The target was a fibronectin type-III domain of the human collagen alpha-1(XX) chain.

Target sequence: ASGLLRLAVLPEDRLQMKWRESEGSGLGYLVQVKPMAGDSEQEVILTTKTPKATVGGLSPSKGYTLQIFELTGSGRFLLARREFVIEDLKSS

Starting nanobody sequence, numbered sequentially along the chain: QLQLVESGGGLVQAGGSLRLSCTASGSDGDMGWFRQGPGKEREFVAVIFDGGSSTYYVDSVKGRFTISRDNAKNTLYLQMNSLKSEDTAVYYCAAHSVGDLQFSYWGKGTRVTVSS

Structure prediction before any mutation:
């Protein structure tokens, strides 16, 4: 599971996400990046038809939860869930 | 700069229908509807993907709600049928920024109340 999701930090603290392409029939992907602290209203939400995305504007020192869903005709399926801090990813 | 303005919310009895509209000049990416019910987190409702041919709905509204887009009028719609009390929420229109995959533009919301 964790080997299916790759995270990298690009210049200007942008988060690059890549994951396994789903078989066949998907409509696309929904990606949600939600701050862990304070239940926040600053969730970042994106959709894409390719198994990759880049997000900017995150706070480097805050914790976030990433969820990636495949959207299909039969429902929404969680592909990946990861908690992260940008600074931790850069330090590793 | 994209501006989103929702309209069409209101009070309706269970089983009824409402049509929400969102004017969205300048958007050429995916658009969607989200909602936030009393005491709940904002949740995804429906998306219409760029090009207008593909749509997705959360299971709780599938078969009852229809998302559509009129590009000539720069308007996104949500037709809501067979409304239930659980559909009570503030509904938000959202759109990708130009050339981007992130929903960066959000309306201020329109309130839908479904009475039993």
């Amino acid at each position: 599971a964790s080997g299916l999701l790759r995270l990298a930090v690009l210049p200007e603290d942008r988060l690059q996400m890549k994951w396994r392409e789903s078989e066949g029939s998907g409509l696309g992907y929904l990606v949600q990046v939600k701050p862990m602290a304070g239940d926040s209203e600053q969730e970042v939400i994106l959709t894409t038809k390719t198994p990759k995305a880049t997000v900017g504007g995150l706070s480097p020192s805050k914790g976030y939860t990433l969820q990636i869903f495949e959207l299909t005709g039969s429902g929404r399926f969680l592909l990946a869930r990861r908690e992260f801090v940008i600074e931790d990813l850069k330090s590793s | 700069q994209l501006q989103l303005v929702e309209s069409g919310g209101g009070l309706v009895q269970a089983g009824g229908s409402l049509r929400l509209s969102c004017t969205a000049s300048g958007s050429d990416g995916d658009m969607g509807w989200f909602r936030q019910g009393p005491g709940k987190e904002r949740e995804f409702v429906a998306v219409i993907f760029d090009g207008g041919s593909s749509t997705y709905y959360v299971d709780s509204v599938k078969g009852r709600f229809t998302i559509s887009r009129d590009n000539a009028k720069n308007t996104l719609y949500l037709q809501m049928n067979s409304l239930k009390s659980e559909d009570t929420a503030v509904y938000y229109c959202a759109a990708h920024s130009v050339g981007d995959l992130q929903f960066s533009y959000w309306g201020k919301g329109t309130r839908v109340t479904v009475s039993s």

All structures and outcomes described here were computed predictions, and none was measured in the laboratory.

The first variant, with phenylalanine in place of the binder's Leu101, underperformed the starting design in silico. Leucine had rested against target Leu46 and Thr48 while its backbone hydrogen-bonded to that of target Thr47. The variant could not be placed reliably, perhaps because a rigid ring fitted poorly beside this strand. The starting design remained the baseline.

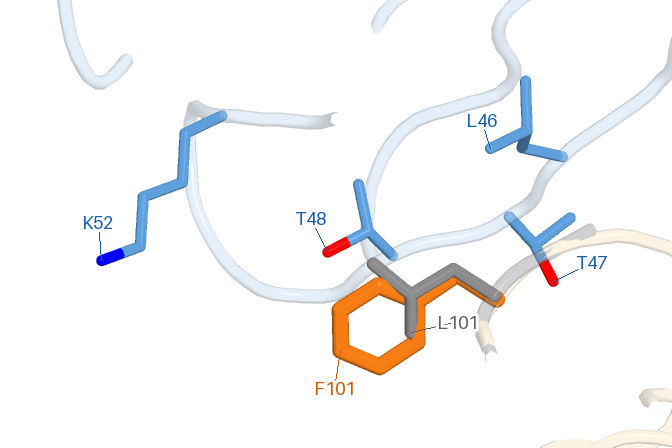
Phenylalanine (orange) in place of binder Leu101 (gray), with target Leu46, Thr47, Thr48 and Lys52 in blue. Each close-up shows one of several predicted models, with close polar atoms joined by dashes; some don't hold up in repeat predictions, and the text doesn't count them.

Valine in place of binder Phe103 left the prediction essentially unchanged and was not retained. Phenylalanine had covered target Ile45 and Thr47 and paired with the Ile45 backbone, whereas valine made no consistent contact. Binder Leu101 lost its contacts with target Leu46 and Thr47, and binder Gln102 left target Val44. New contacts may have compensated: binder His96 reached target Leu46 and the Thr47 backbone, and Leu101 met target Val55.

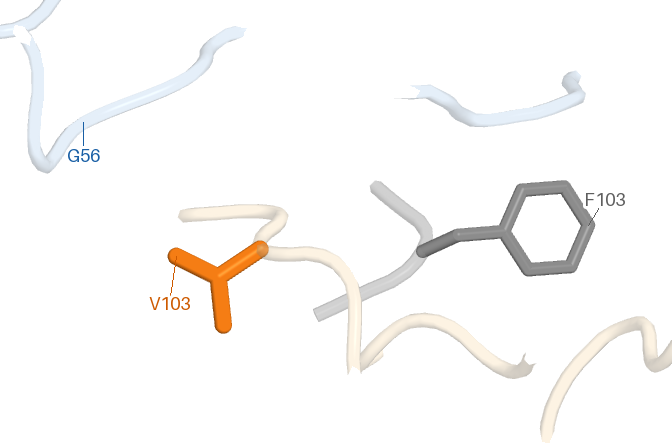
Valine in place of binder Phe103 near target Gly56, with the earlier binder laid onto the new pose.

With leucine in place of Tyr56, the nanobody was a far poorer predicted binder. The tyrosine had lain against target Leu27, Leu71, Gly75 and Arg76, forming a hydrogen bond to the Arg76 backbone. No dependable complex emerged with leucine, suggesting that hydrophobicity alone could not replace the broad ring and its hydroxyl.

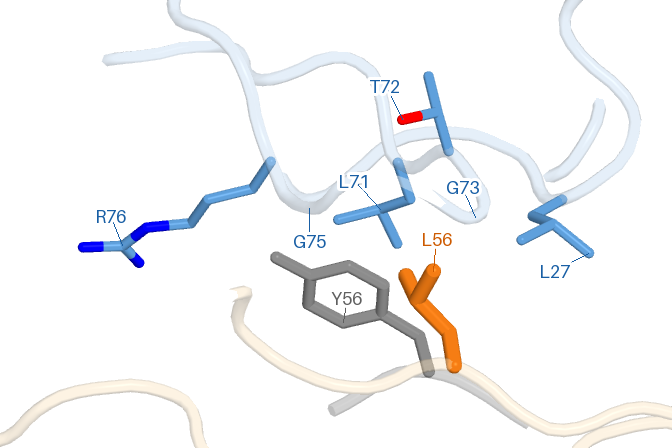
Leucine in place of binder Tyr56, beside target Leu27, Leu71, Gly75 and Arg76.

The predicted effect of tyrosine in place of binder His96 was strongly negative. Histidine had hydrogen-bonded to target Thr47, and the variant's position on the target was uncertain. Tyrosine can also form hydrogen bonds, but its greater length probably put the polar group beyond the spot that the imidazole had served.

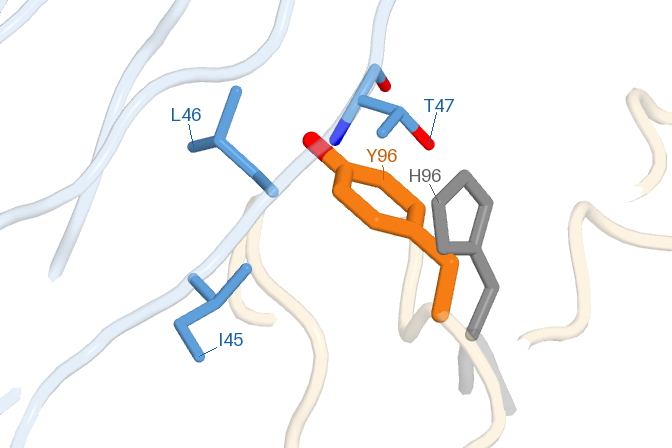
Tyrosine in place of binder His96, laid onto the earlier design's pose beside target Ile45, Leu46 and Thr47.

Methionine in place of binder Gln102 underperformed the baseline in silico. Glutamine had leaned on target Val44, a nonpolar neighbour that might have been expected to suit methionine. The model gave no trustworthy arrangement for the variant, so a role for the lost amide could only be inferred.

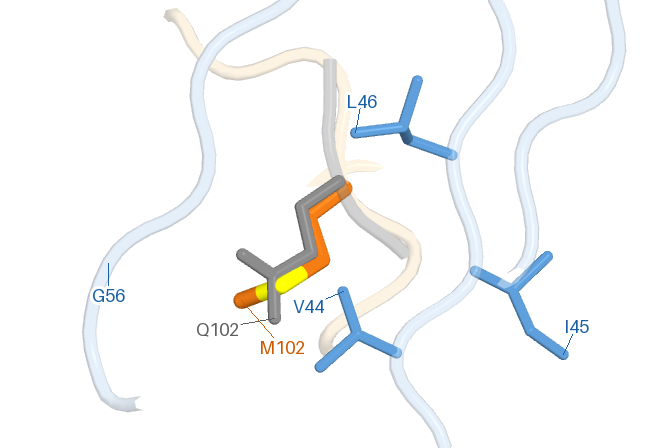
Methionine in place of binder Gln102, with target Val44, Ile45, Leu46 and Gly56.

Glutamate in place of the nanobody's Tyr56 produced a much poorer predicted binder. The ring that had spanned target Leu27, Leu71, Gly75 and Arg76 was gone, and no clear binding mode remained. Holding a carboxylate against the leucines would probably have stripped it of water with little in return.

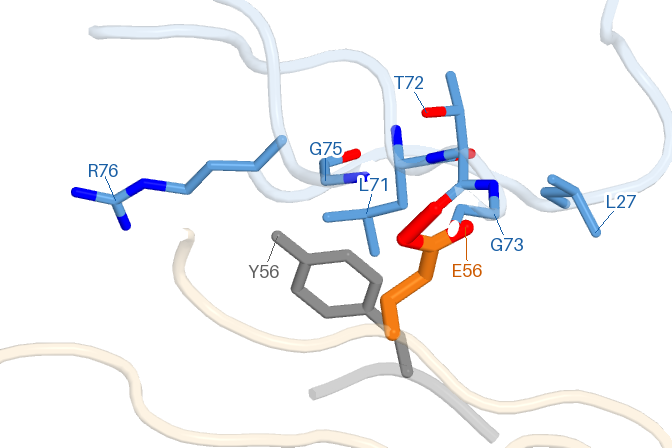
Glutamate in place of binder Tyr56, facing target Leu27, Leu71, Gly75 and Arg76.

A variant with leucine in place of binder Phe49 underperformed by a wide margin in silico. Phenylalanine had sat against target Leu27 and Lys49, whose long side chain offers a nonpolar surface below its charged tip. The variant had no well-defined placement, possibly because the smaller, branched leucine could not bridge these residues.

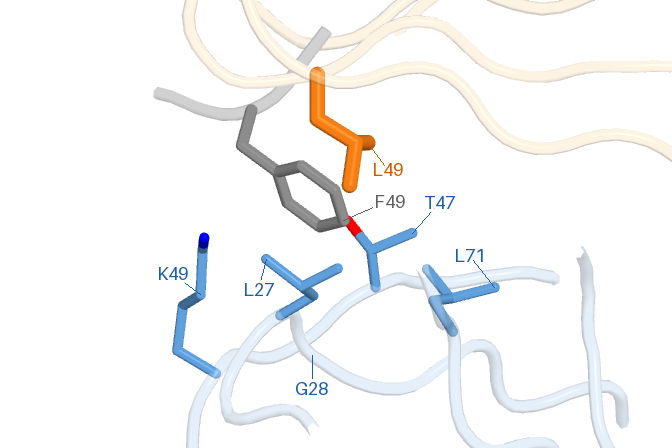
Leucine in place of binder Phe49, near target Leu27, Gly28 and Lys49.

For arginine in place of binder Phe49, the predicted effect was negative. Nothing could be assigned with confidence to replace the ring's contacts with target Leu27 and Lys49. A positive charge near the lysine was presumably unfavourable, although arginine's length and flat end may explain why it cost less than leucine.

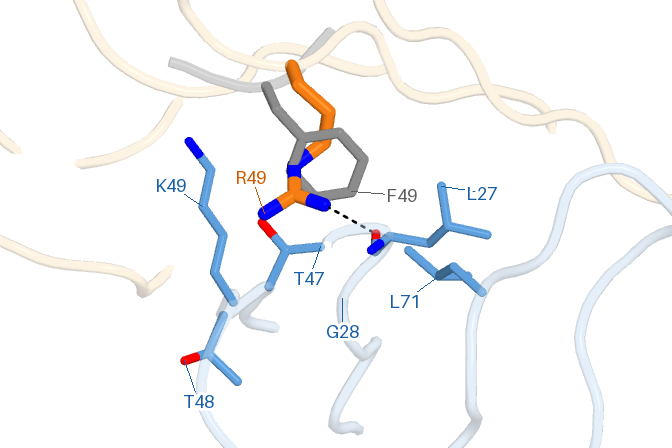
Arginine in place of binder Phe49, near target Leu27, Gly28 and Lys49.

Glycine in place of binder Ser97 outperformed the baseline in silico. Neither residue touched the target consistently, so the contacts did not explain the gain. Glycine permits backbone angles that other residues disfavour and may have eased the shape of the binding loop. This variant became the baseline.

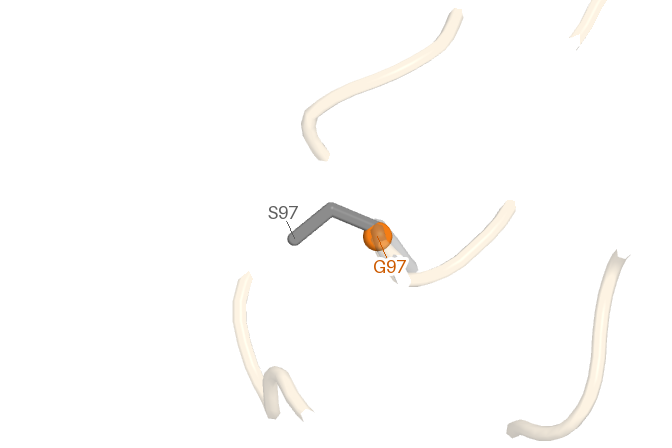
Glycine in place of binder Ser97, with no target residue close enough to be drawn.

On the Gly97 baseline, tryptophan in place of binder Phe103 had a large negative predicted effect. Phenylalanine had lain across target Ile45, Leu46 and Thr47, with a backbone hydrogen bond to Ile45. The variant's complex was poorly determined, and the larger indole may have crowded this close approach of the chains.

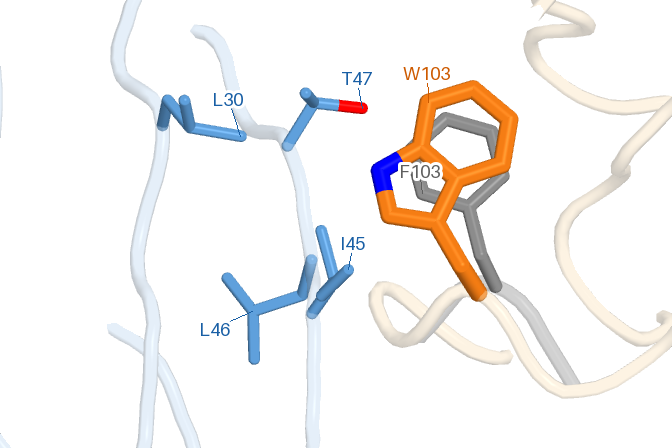
Tryptophan in place of binder Phe103, laid onto the earlier design's pose beside target Ile45, Leu46 and Thr47.

Glutamine in place of Leu101 made the nanobody a better predicted binder. Like leucine, it touched target Leu46 and paired with the backbone of target Thr47. It also exchanged packing against target Thr48 for a hydrogen bond, reached target Ala53, and hydrogen-bonded to the backbones of target Lys52 and Thr54. Its amide apparently satisfied polar groups that leucine could not. Elsewhere, binder Phe49 gained contact with target Gly28, and binder Gln102 with target Leu46. The change was carried forward with Gly97.

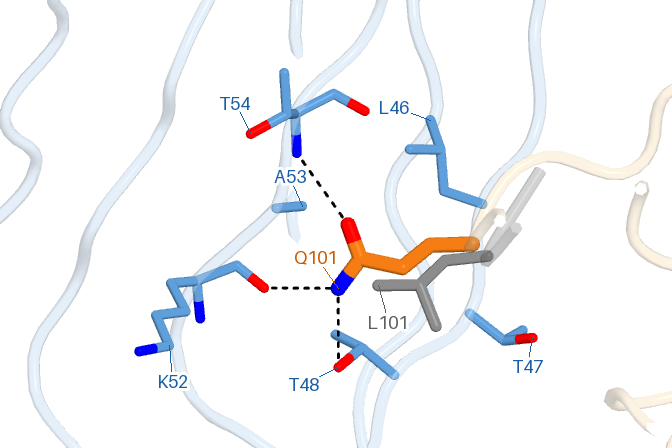
Glutamine in place of binder Leu101, among target Leu46, Thr47, Thr48, Lys52, Ala53 and Thr54.

Leucine in place of binder Phe49, tried on this new baseline, again underperformed severely in silico. The ring had by now been contacting target Gly28 as well as Leu27 and Lys49, and without it the binder could not be positioned with certainty. The retained changes evidently had not relieved the dependence on this residue.

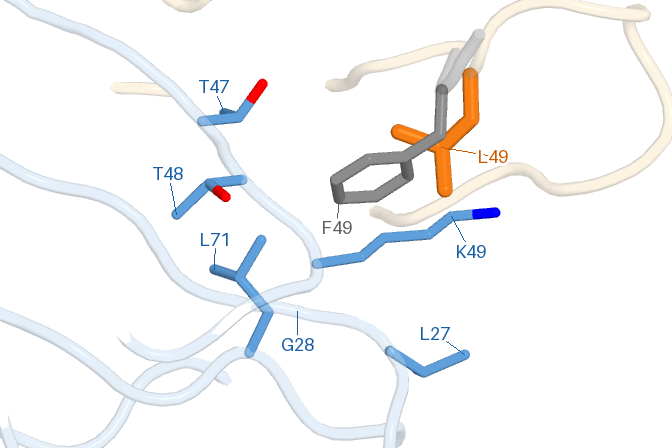
Leucine in place of binder Phe49, with target Leu27, Gly28, Thr48 and Lys49.

The predicted effect of glycine in place of binder Ser53 was neutral. Serine had hydrogen-bonded to target Lys49, while glycine had no lasting contact. That bond seemed to contribute little, as is common where water can substitute for a partner. The baseline kept its serine.

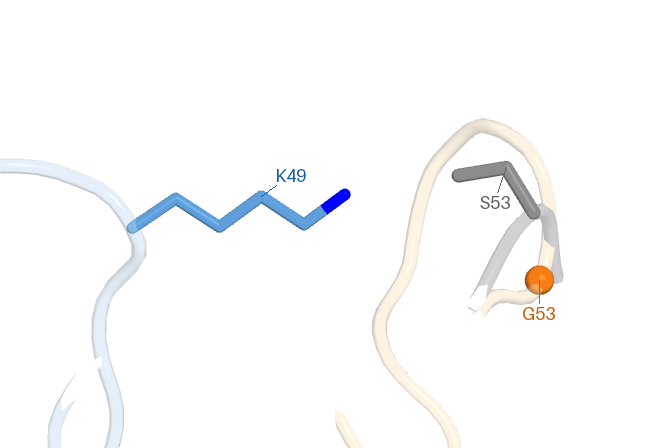
Glycine in place of binder Ser53, next to target Lys49.

With asparagine in place of Asp30, the nanobody was a far poorer predicted binder. Asparagine kept aspartate's hydrogen bond to target Thr47 and added one to its backbone, and binder Val47, Phe49 and His96 also made new contacts with that threonine. However, binder Gln101 lost its backbone pairing with Thr47 and its contact with target Leu46, and Phe49 drew away from target Gly28. The added contacts appeared to be worth less than the arrangement they displaced.

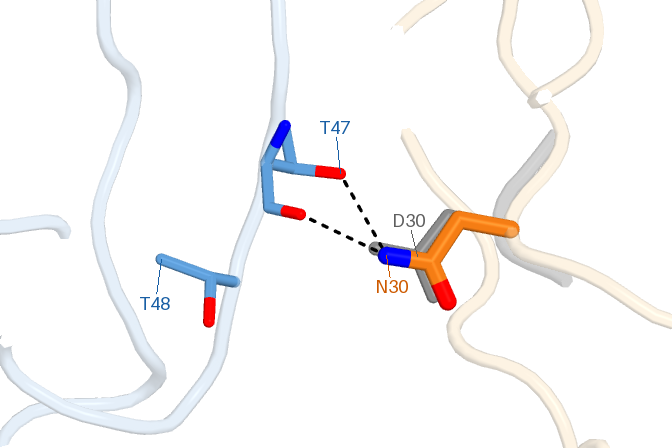
Asparagine in place of binder Asp30, beside target Thr47 and Thr48.

Aspartate in place of binder Gln101 greatly underperformed the baseline in silico. It preserved the contact with target Leu46 and the backbone pairing with target Thr47, but lost glutamine's interactions with target Thr48, Lys52, Ala53 and Thr54. The salt bridge from binder Glu41 to target Lys34 also disappeared. Aspartate is shorter and its carboxylate cannot donate hydrogen bonds, which probably left the target backbone without a partner.

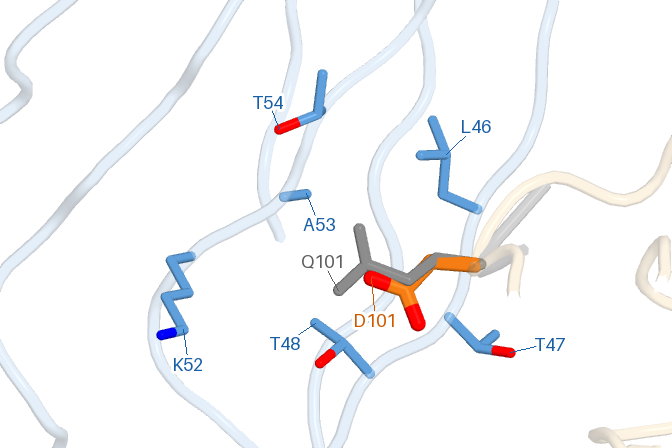
Aspartate in place of binder Gln101, among target Leu46, Thr47, Thr48, Lys52, Ala53 and Thr54.

Glutamate in place of binder Asp100 had a positive predicted effect. Neither acid engaged the target steadily, so the benefit was probably indirect, through a small adjustment of the loop. Binder Gln101 shifted its packing from target Leu46 to Thr48, and binder Gln102 gained a hydrogen bond to the backbone of target Gly56. Glu100 joined Gly97 and Gln101 in the baseline.

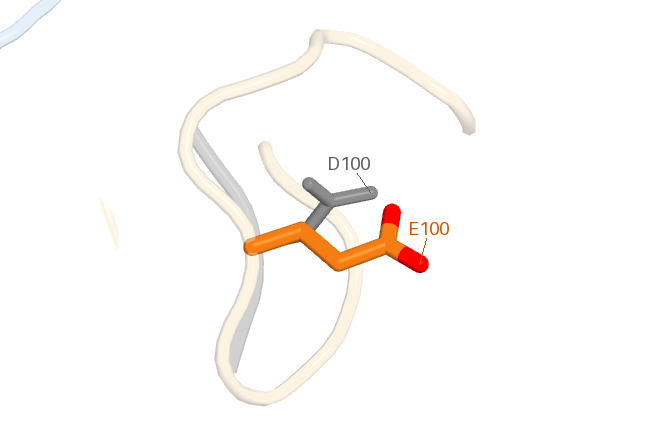
Glutamate in place of binder Asp100, with no target residue near enough to be shown.

The variant with tyrosine in place of the nanobody's Gln102 was a much poorer predicted binder. Tyrosine retained contact with target Val44 and Leu46 and extended to target Val55, but lacked the hydrogen bond to target Gly56. Binder Gln101 also stopped packing against target Thr48. Together with the methionine result, this suggested that the amide suited the position better than added nonpolar surface.

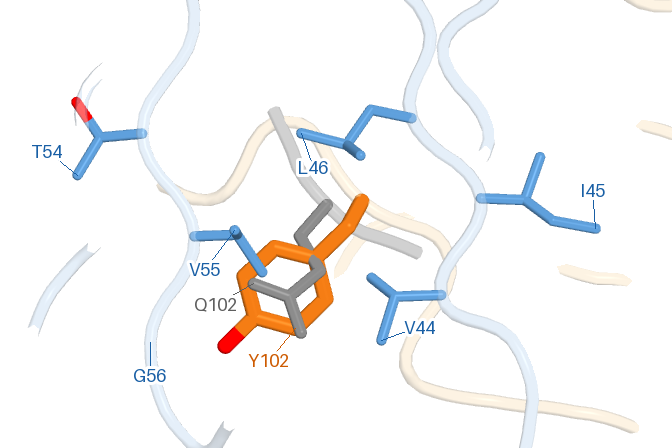
Tyrosine in place of binder Gln102, with target Val44, Leu46, Val55 and Gly56.

Isoleucine in place of binder Phe103 underperformed heavily in silico. Phenylalanine had paired with the target Ile45 backbone and covered target Ile45, Leu46 and Thr47, whereas the variant yielded no reliable complex. Loss of the ring could not be the whole explanation, since valine had been tolerated. That earlier variant had a different baseline and rearranged its neighbouring contacts, which may not have been possible here.

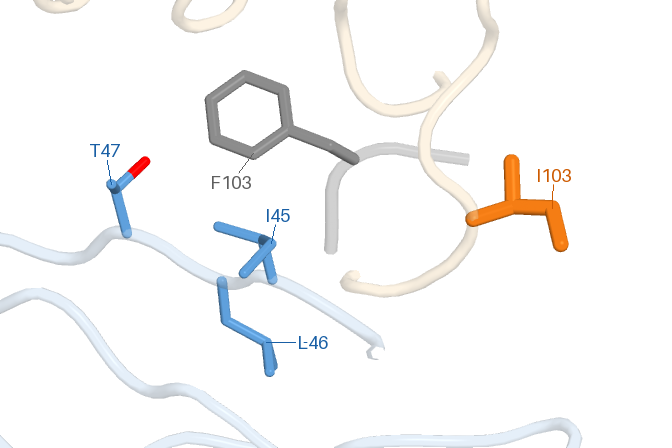
Isoleucine in place of binder Phe103, laid onto the earlier design's pose beside target Ile45, Leu46 and Thr47.

For aspartate in place of binder Tyr56, the predicted effect was strongly negative. Aspartate touched only target Leu71, giving up tyrosine's contacts with target Leu27 and Gly75 and its hydrogen bond to the Arg76 backbone. Binder Phe44 and Gln101 gained contact with target Leu30 and Leu46, respectively, while binder Gln102 lost its bond to target Gly56. Like leucine and glutamate, aspartate seemed unable to cover this patch.

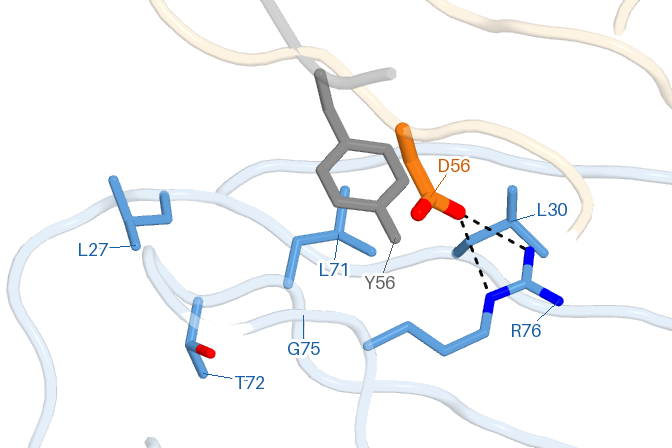
Aspartate in place of binder Tyr56, facing target Leu27, Leu30, Leu71, Gly75 and Arg76.

The best design overall carried glycine in place of Ser97, glutamate in place of Asp100 and glutamine in place of Leu101. It far outperformed the starting nanobody in silico, and its interface was predicted with confidence.

Final sequence: QLQLVESGGGLVQAGGSLRLSCTASGSDGDMGWFRQGPGKEREFVAVIFDGGSSTYYVDSVKGRFTISRDNAKNTLYLQMNSLKSEDTAVYYCAAHGVGEQQFSYWGKGTRVTVSS

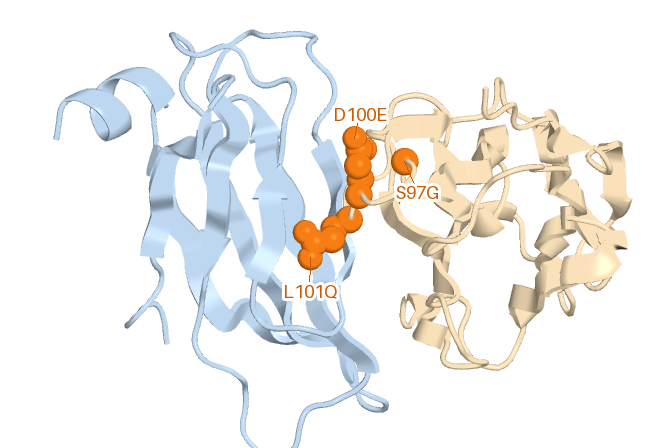
The final complex, with the target in pale blue, the binder in pale orange and the side chains that differ from the start as orange spheres.

The predictions favoured a binder that ran along the target strand from Val44 to Thr48, pairing backbones through binder positions 101 and 103, while binder Asp30 and His96 hydrogen-bonded to target Thr47. Glutamine was preferred at both 101 and 102, where a long, neutral amide could pack and also reach the target backbone. Phenylalanine was the most dependable residue at 103, and binder Phe49 and Tyr56 supplied the aromatic surface favoured around target Leu27. Binder Gly97 and Glu100 helped without steady contact, presumably by shaping the loop. Binder Phe34, Glu41 and Lys62 met target Ile45, Lys34 and Gly73, respectively, but were never varied.

The predictions disfavoured aliphatic or charged replacements at binder positions 49 and 56, larger rings at 96 and 103, and isoleucine at 103. They also weighed against phenylalanine or aspartate at 101, more hydrophobic residues at 102, and even the small step from aspartate to asparagine at 30.